User: The target is bacterial small ribosomal subunit protein bS16.

Target sequence: MALRIRLQRHGSVHNPMYRVVVAESTASRDGKFVENLGLYNPRPRGKDVATQINLERADYWLGVGALPTDTVKSVLKKARASQAK

Starting binder: QNSASFSPEERKNMLEALAHFARKGQFKKMRKLQRKLGSSDEFADLIVVFSKFMLGKISKEEAKREVERIYKKNPKNKDVRDRYEFIMEYVSQ

Expert: Every structure and binding effect described here is a computed prediction, not a measurement.

User: What do the binder swaps R11N, F50R and R83H do?

Expert: The starting binder has no reliable placement, so its contacts are unknown. Predicted binding is weaker. The variant is equally unplaced, leaving no contacts to explain why.

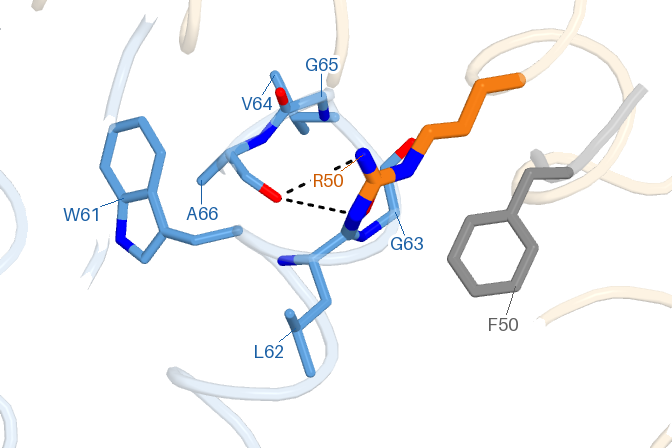
F50R near target W61 through A66, with the old side chain gray, the new one orange and target residues blue. These views use one predicted model apiece and draw its polar contacts as dashes; a bond that most other predictions lack is treated as absent in the text.

User: What about A22I, I47L and M54R?

Expert: Again, the old contacts are unknown. Predicted binding is much stronger, and this becomes the working design. I22 and L47 meet target V64, L47 also meets G65, and R54 grazes target D59, L62 and G63. Hydrophobic packing around V64 plausibly settles the binder, though no swap is isolated.

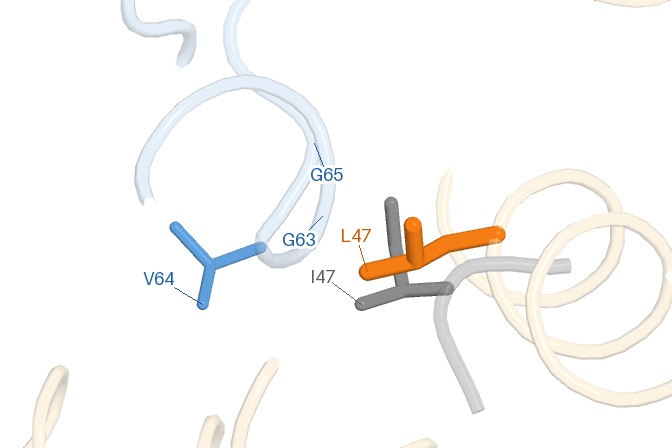
I47L beside target G63, V64 and G65.

User: And E16R, L18H and R54I?

Expert: E16 brushes target Y60, L18 target V64, and R54 target D59, L62 and G63. Predicted binding becomes much weaker, and the placement turns uncertain. A polar histidine beside V64 may contribute.

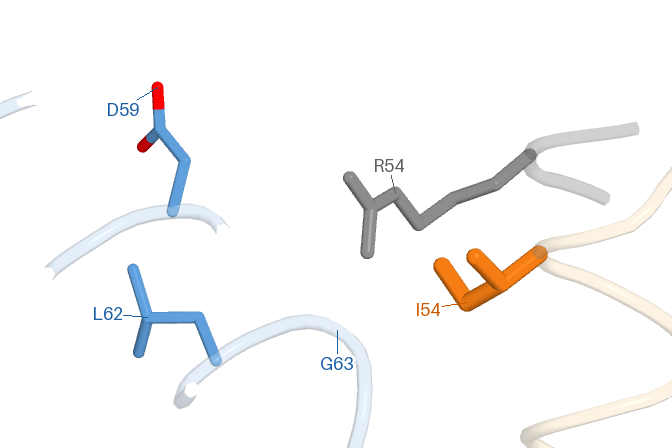
R54I near target D59, L62 and G63.

User: The next step is K12R, L15I and S51N.

Expert: Only L15 has steady contacts, with target M1, L3 and W61. Predicted binding is stronger, so all three swaps are kept. I15 now lies against target Y60, W61 and V64, while N51 hydrogen-bonds to the target's G63 backbone. Both probably help anchor the binder at this helix end; R12 stays free.

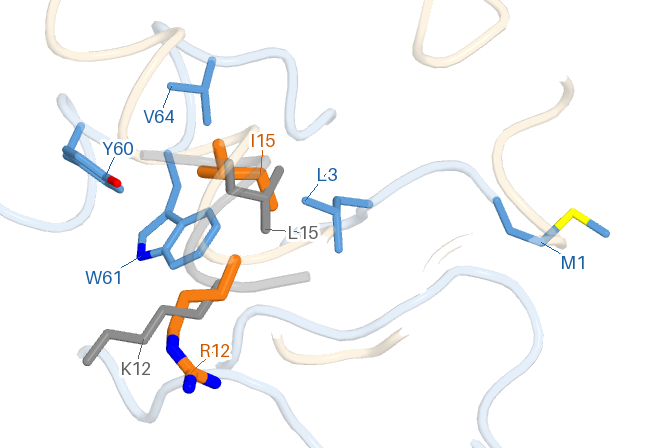
L15I and K12R with target M1, L3, Y60, W61 and V64.

User: How do A19R, I22S and Q34H fare?

Expert: A19 rests on target Y60 and I22 on target V64, which Q34 skims. They give weaker predicted binding. The binder shifts, and although R19 and H34 gain hydrogen bonds, R19 approaches target R57 and S22 loses V64. Charge repulsion and lost hydrophobic cover may outweigh the gains.

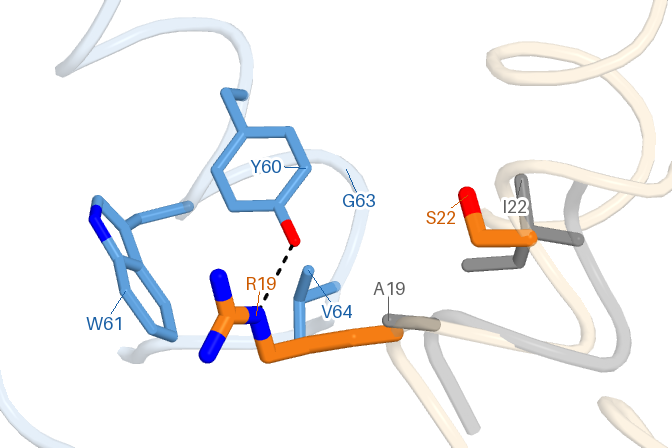
A19R and I22S near target Y60, W61, G63 and V64, with the old binder overlaid on the new pose.

User: What follows from L47P, R54E and R83Q?

Expert: L47 contacts target G65, R54 grazes target D59 and G63, and R83 bonds to G65's backbone while lying against target L67. Predicted binding is far weaker. The binder moves, E54 has no steady partner and Q83 lacks that hydrogen bond. Proline probably strains the binder's third helix, and D59 may repel glutamate.

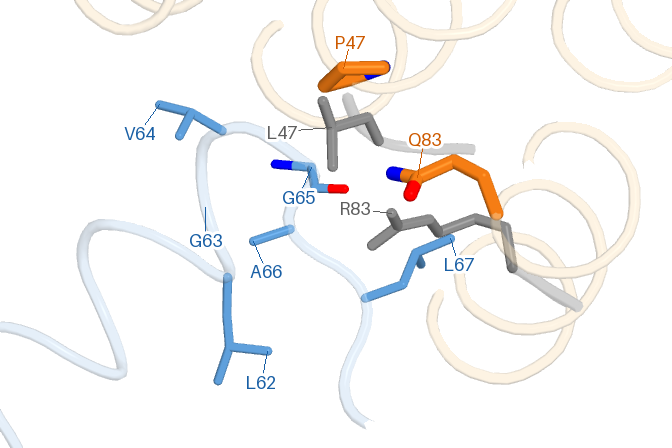
R83Q and L47P beside target L62 through L67.

User: Consider S3A, I22V and E89D.

Expert: S3 skims target M1, I22 covers target V64, and E89 forms a salt bridge with target K73. The result is weaker predicted binding. A3 changes little, but V22 loses V64 and D89 loses the bridge, suggesting both are too short.

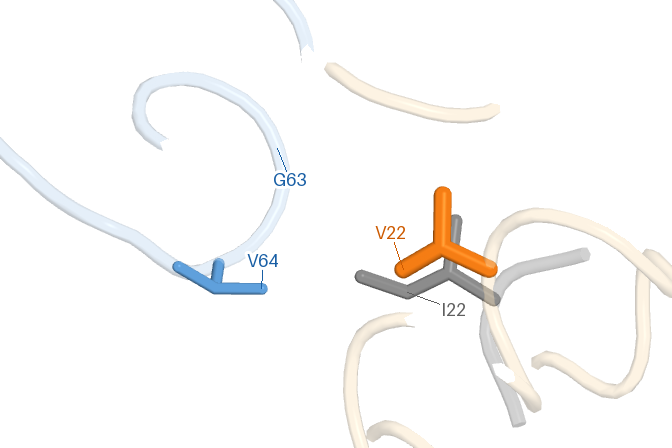
I22V near target G63 and V64.

User: What about F43Y, D82T and Q93N?

Expert: D82 sits against target L67, while F43 and Q93 lightly touch target G65 and K77. Predicted binding is about the same, and the working design stays. Y43 bonds to G65's backbone and T82 keeps L67, but binder E89 loses its salt bridge, perhaps cancelling the gain.

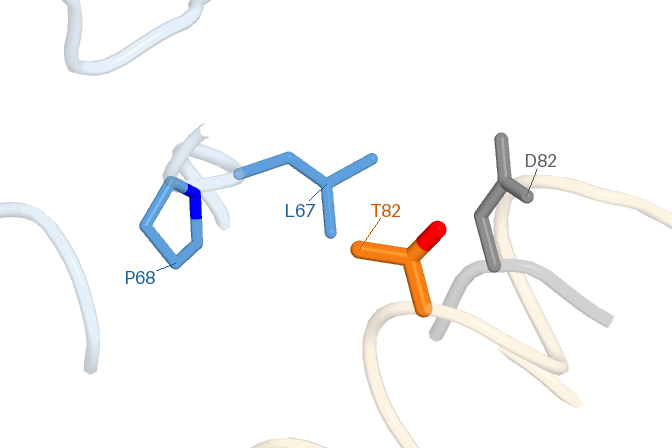
D82T beside target L67 and P68.

User: And F43M, L47I and R83I?

Expert: All three old residues reach target G65, R83 through a hydrogen bond. Predicted binding comes out weaker. M43 and I83 contact target L67, but I83 cannot make that bond and I47 only grazes G65. A looser hold on this loop is the likely cost.

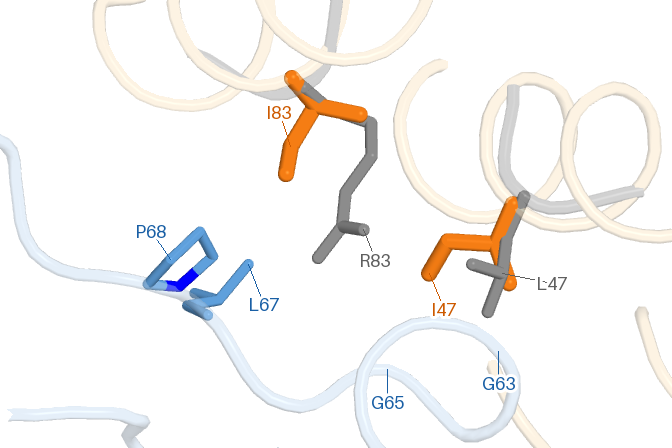
R83I and L47I near target G63, G65, L67 and P68, with the old binder overlaid on the new pose.

User: The next step makes L18Y, F50V and R83Q.

Expert: L18 meets target V64, F50 target L62, and R83 target G65 and L67. Predicted binding is much weaker. In a shifted pose, Y18 moves to target L3, V50 loses contact and binder N51 loses its hydrogen bond. Q83 still bonds to G65, so disrupted hydrophobic packing seems the likelier cause.

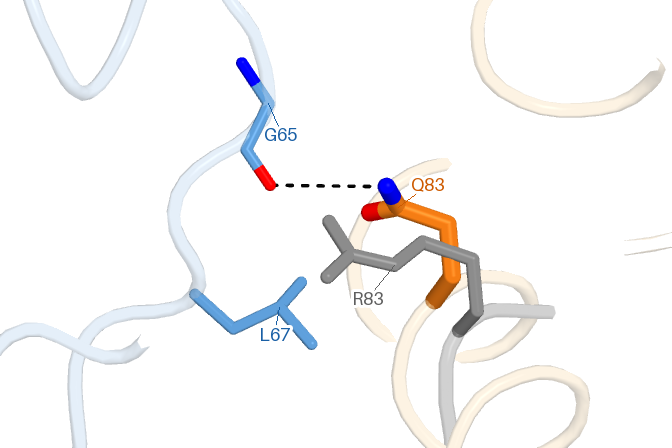
R83Q near target G65 and L67, with the old binder overlaid on the new pose.

User: What do L18T and R54Y do?

Expert: L18 lies against target V64, and R54 brushes target D59 and G63. They make predicted binding weaker. T18 keeps V64 and Y54 contacts D59, but binder I22 loses V64 and binder E89 its bridge. Threonine may offer too little hydrophobic surface, and tyrosine cannot complement D59's charge.

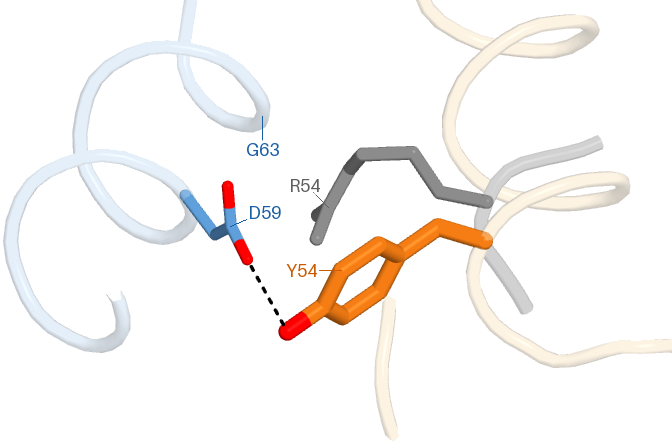
R54Y beside target D59 and G63.

User: How about F43N and D82E?

Expert: F43 skims target G65, and D82 rests on target L67. Predicted binding is stronger, and both swaps join the working design. N43 has no steady partner, while E82 keeps L67 and forms a salt bridge with target R4, probably thanks to its extra length. Binder R54 also gains a bridge to target D59, so the benefit may be shared.

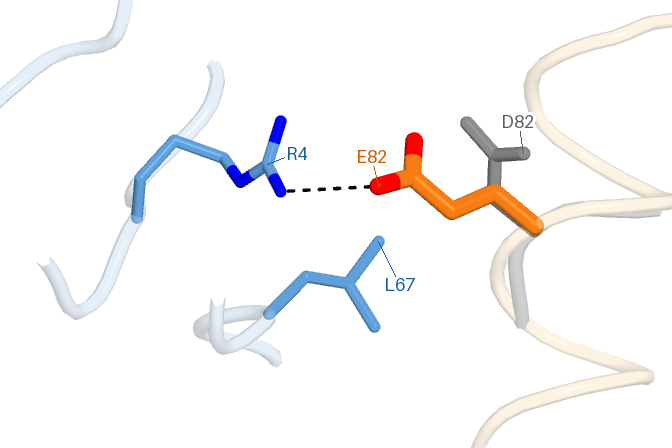
D82E with target R4 and L67.

User: Then M30D, F86I and Y90F?

Expert: M30 grazes target G63 and Y90 target R80, while F86 nestles among target L62, L67, P68 and K73. Predicted binding turns weaker. F90 gains packing, but D30 loses contact and I86 misses L62. Isoleucine may underfill the space the ring occupies.

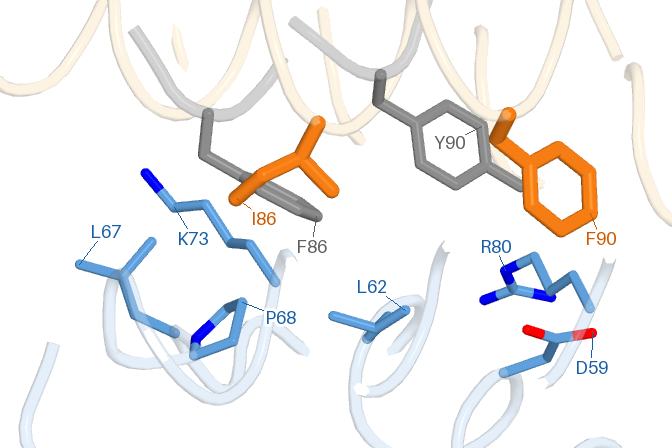
F86I and Y90F among target D59, L62, L67, P68, K73 and R80.

User: What happens with F50W, N51T and R83V?

Expert: F50 contacts target L62, while N51 and R83 bond to the target backbone at G63 and G65. Weaker binding is predicted. The binder shifts, W50 lies over target G63 through G65, and both hydrogen bonds disappear. Added bulk and lost anchors could each be responsible.

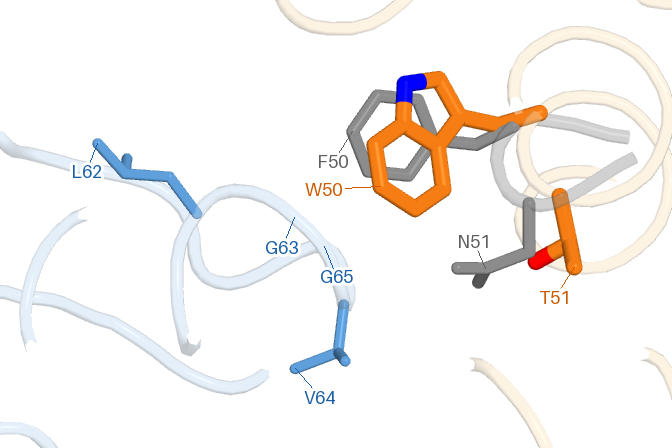
F50W and N51T near target L62 through G65, with the old binder overlaid on the new pose.

User: And P8K with K72L?

Expert: Neither old residue steadily touches the target. Predicted binding is essentially unchanged, and neither swap is kept. L72 stays free, and K8 nears the like-charged target K32 without evident cost, suggesting both positions are peripheral.

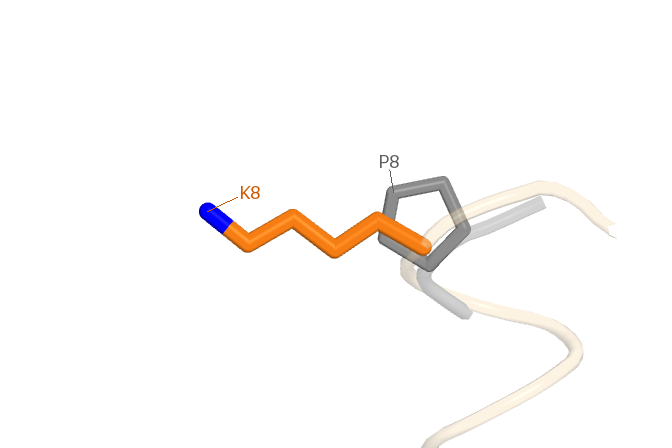
P8K, with no target residue close enough to draw.

User: Suppose P8K comes with Y90W instead.

Expert: P8 is free, and Y90 just reaches target R80. Predicted binding holds about level, so the working design stands. K8 has no steady contact, while W90 lies against target L62 and R80, packing that apparently adds little.

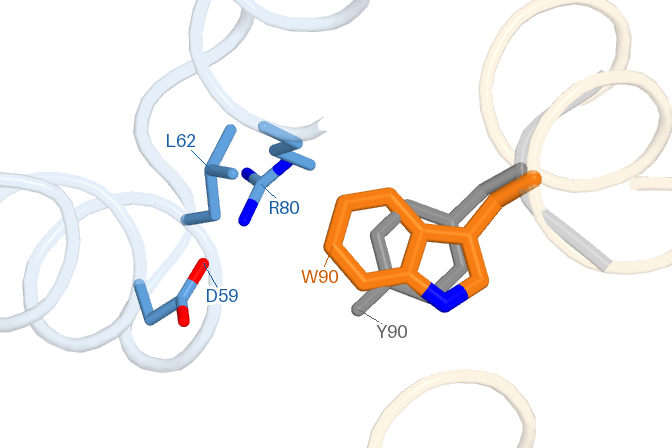
Y90W near target D59, L62 and R80.

User: What about L18M, L47H and N51T?

Expert: Both leucines contact target V64, L47 also meets G65, and N51 bonds to target G63. Predicted binding is weaker. M18 adds target M1 and H47 bonds to the G63 and G65 backbone, but T51 loses its bond and binder R54 its salt bridge. The new contacts seemingly fail to compensate.

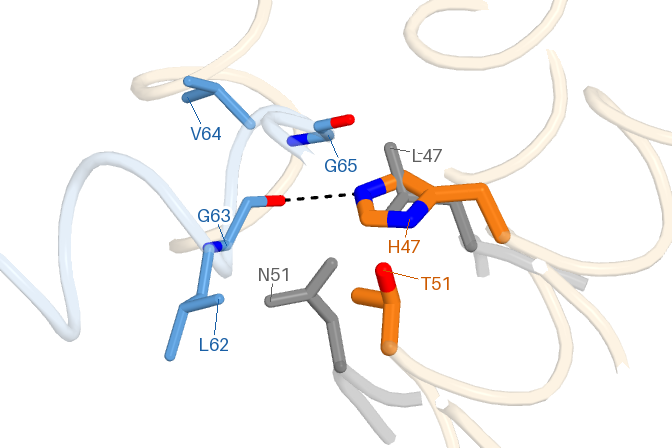
L47H and N51T beside target L62 through G65.

User: How do E16Q, L47Y and E82K fare?

Expert: E16 brushes target Y60, L47 covers target V64 and G65, and E82 pairs with target R4. This step gives weaker predicted binding. Q16 changes little, Y47 loses V64, and K82 forfeits the bridge. Reversing the charge near R4 probably contributes.

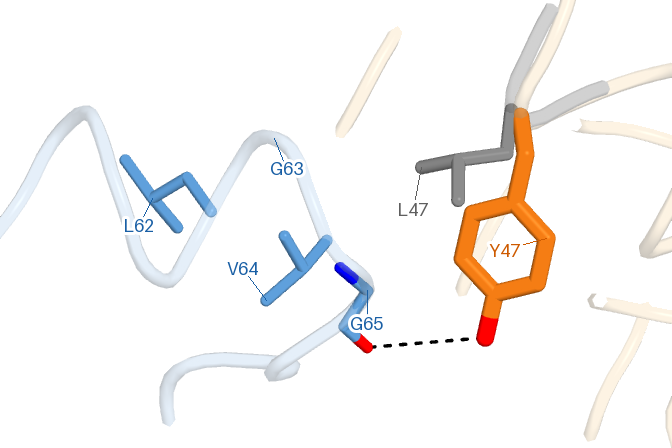
L47Y beside target L62 through G65.

User: And E82S, F86R and Q93K?

Expert: E82 bridges to target R4, F86 sits among target L62, L67, P68 and K73, and Q93 skims target K77. Predicted binding is far weaker, with no dependable placement left. Removing an acid and a ring while adding positive charge probably suits this basic, partly hydrophobic surface poorly.

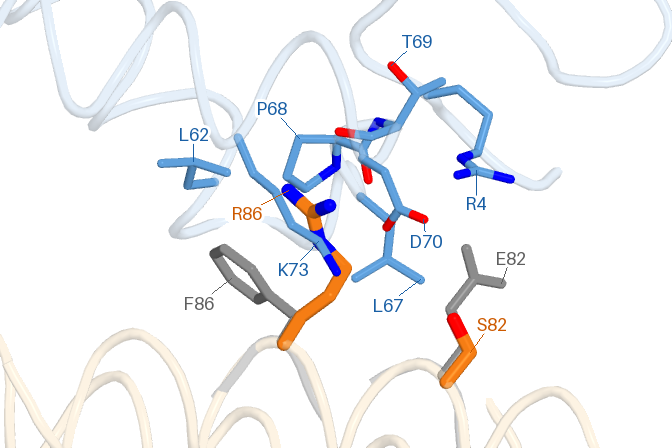
F86R and E82S near target R4, L62, L67, P68 and K73, with the variant overlaid on the earlier pose.

User: Which design is best overall?

Expert: The working design carrying K12R, L15I, A22I, F43N, I47L, S51N, M54R and D82E. Its modelled interface is confident, and its predicted binding is much stronger than the starting binder's.

Final sequence: QNSASFSPEERRNMIEALAHFIRKGQFKKMRKLQRKLGSSDENADLLVVFNKFRLGKISKEEAKREVERIYKKNPKNKDVRERYEFIMEYVSQ

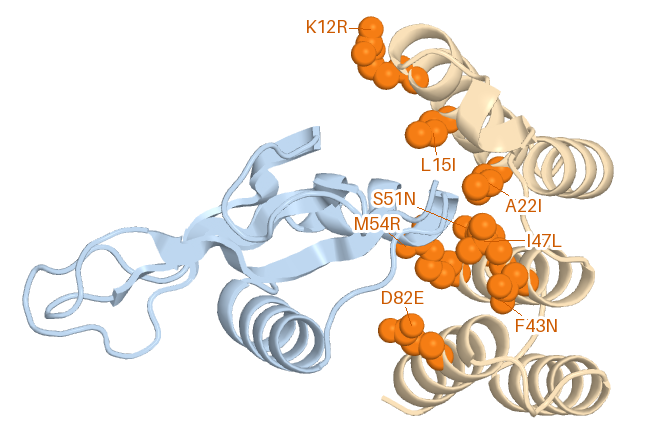
The final complex, with the target pale blue, the binder pale orange and changed side chains as orange spheres.

User: What does this target want from a binder?

Expert: The predictions favor hydrophobic cover of target Y60, W61 and V64 by binder I15, L18, A19, I22 and L47, with phenylalanines at binder 50 and 86 against target L62 and, for 86, L67 and P68. They favor hydrogen-bond donors, binder N51 and R83, facing the target backbone at G63 and G65. Long charged side chains complete the interface: binder R54, E82 and E89 pair with target D59, R4 and K73.

Because the swaps come in groups, individual preferences are inferences. Still, the predictions argue against shortening binder 22, 83 or 89, replacing the leucines at 18 and 47, putting proline in the third helix, or adding positive charge at 19, 82 or 86.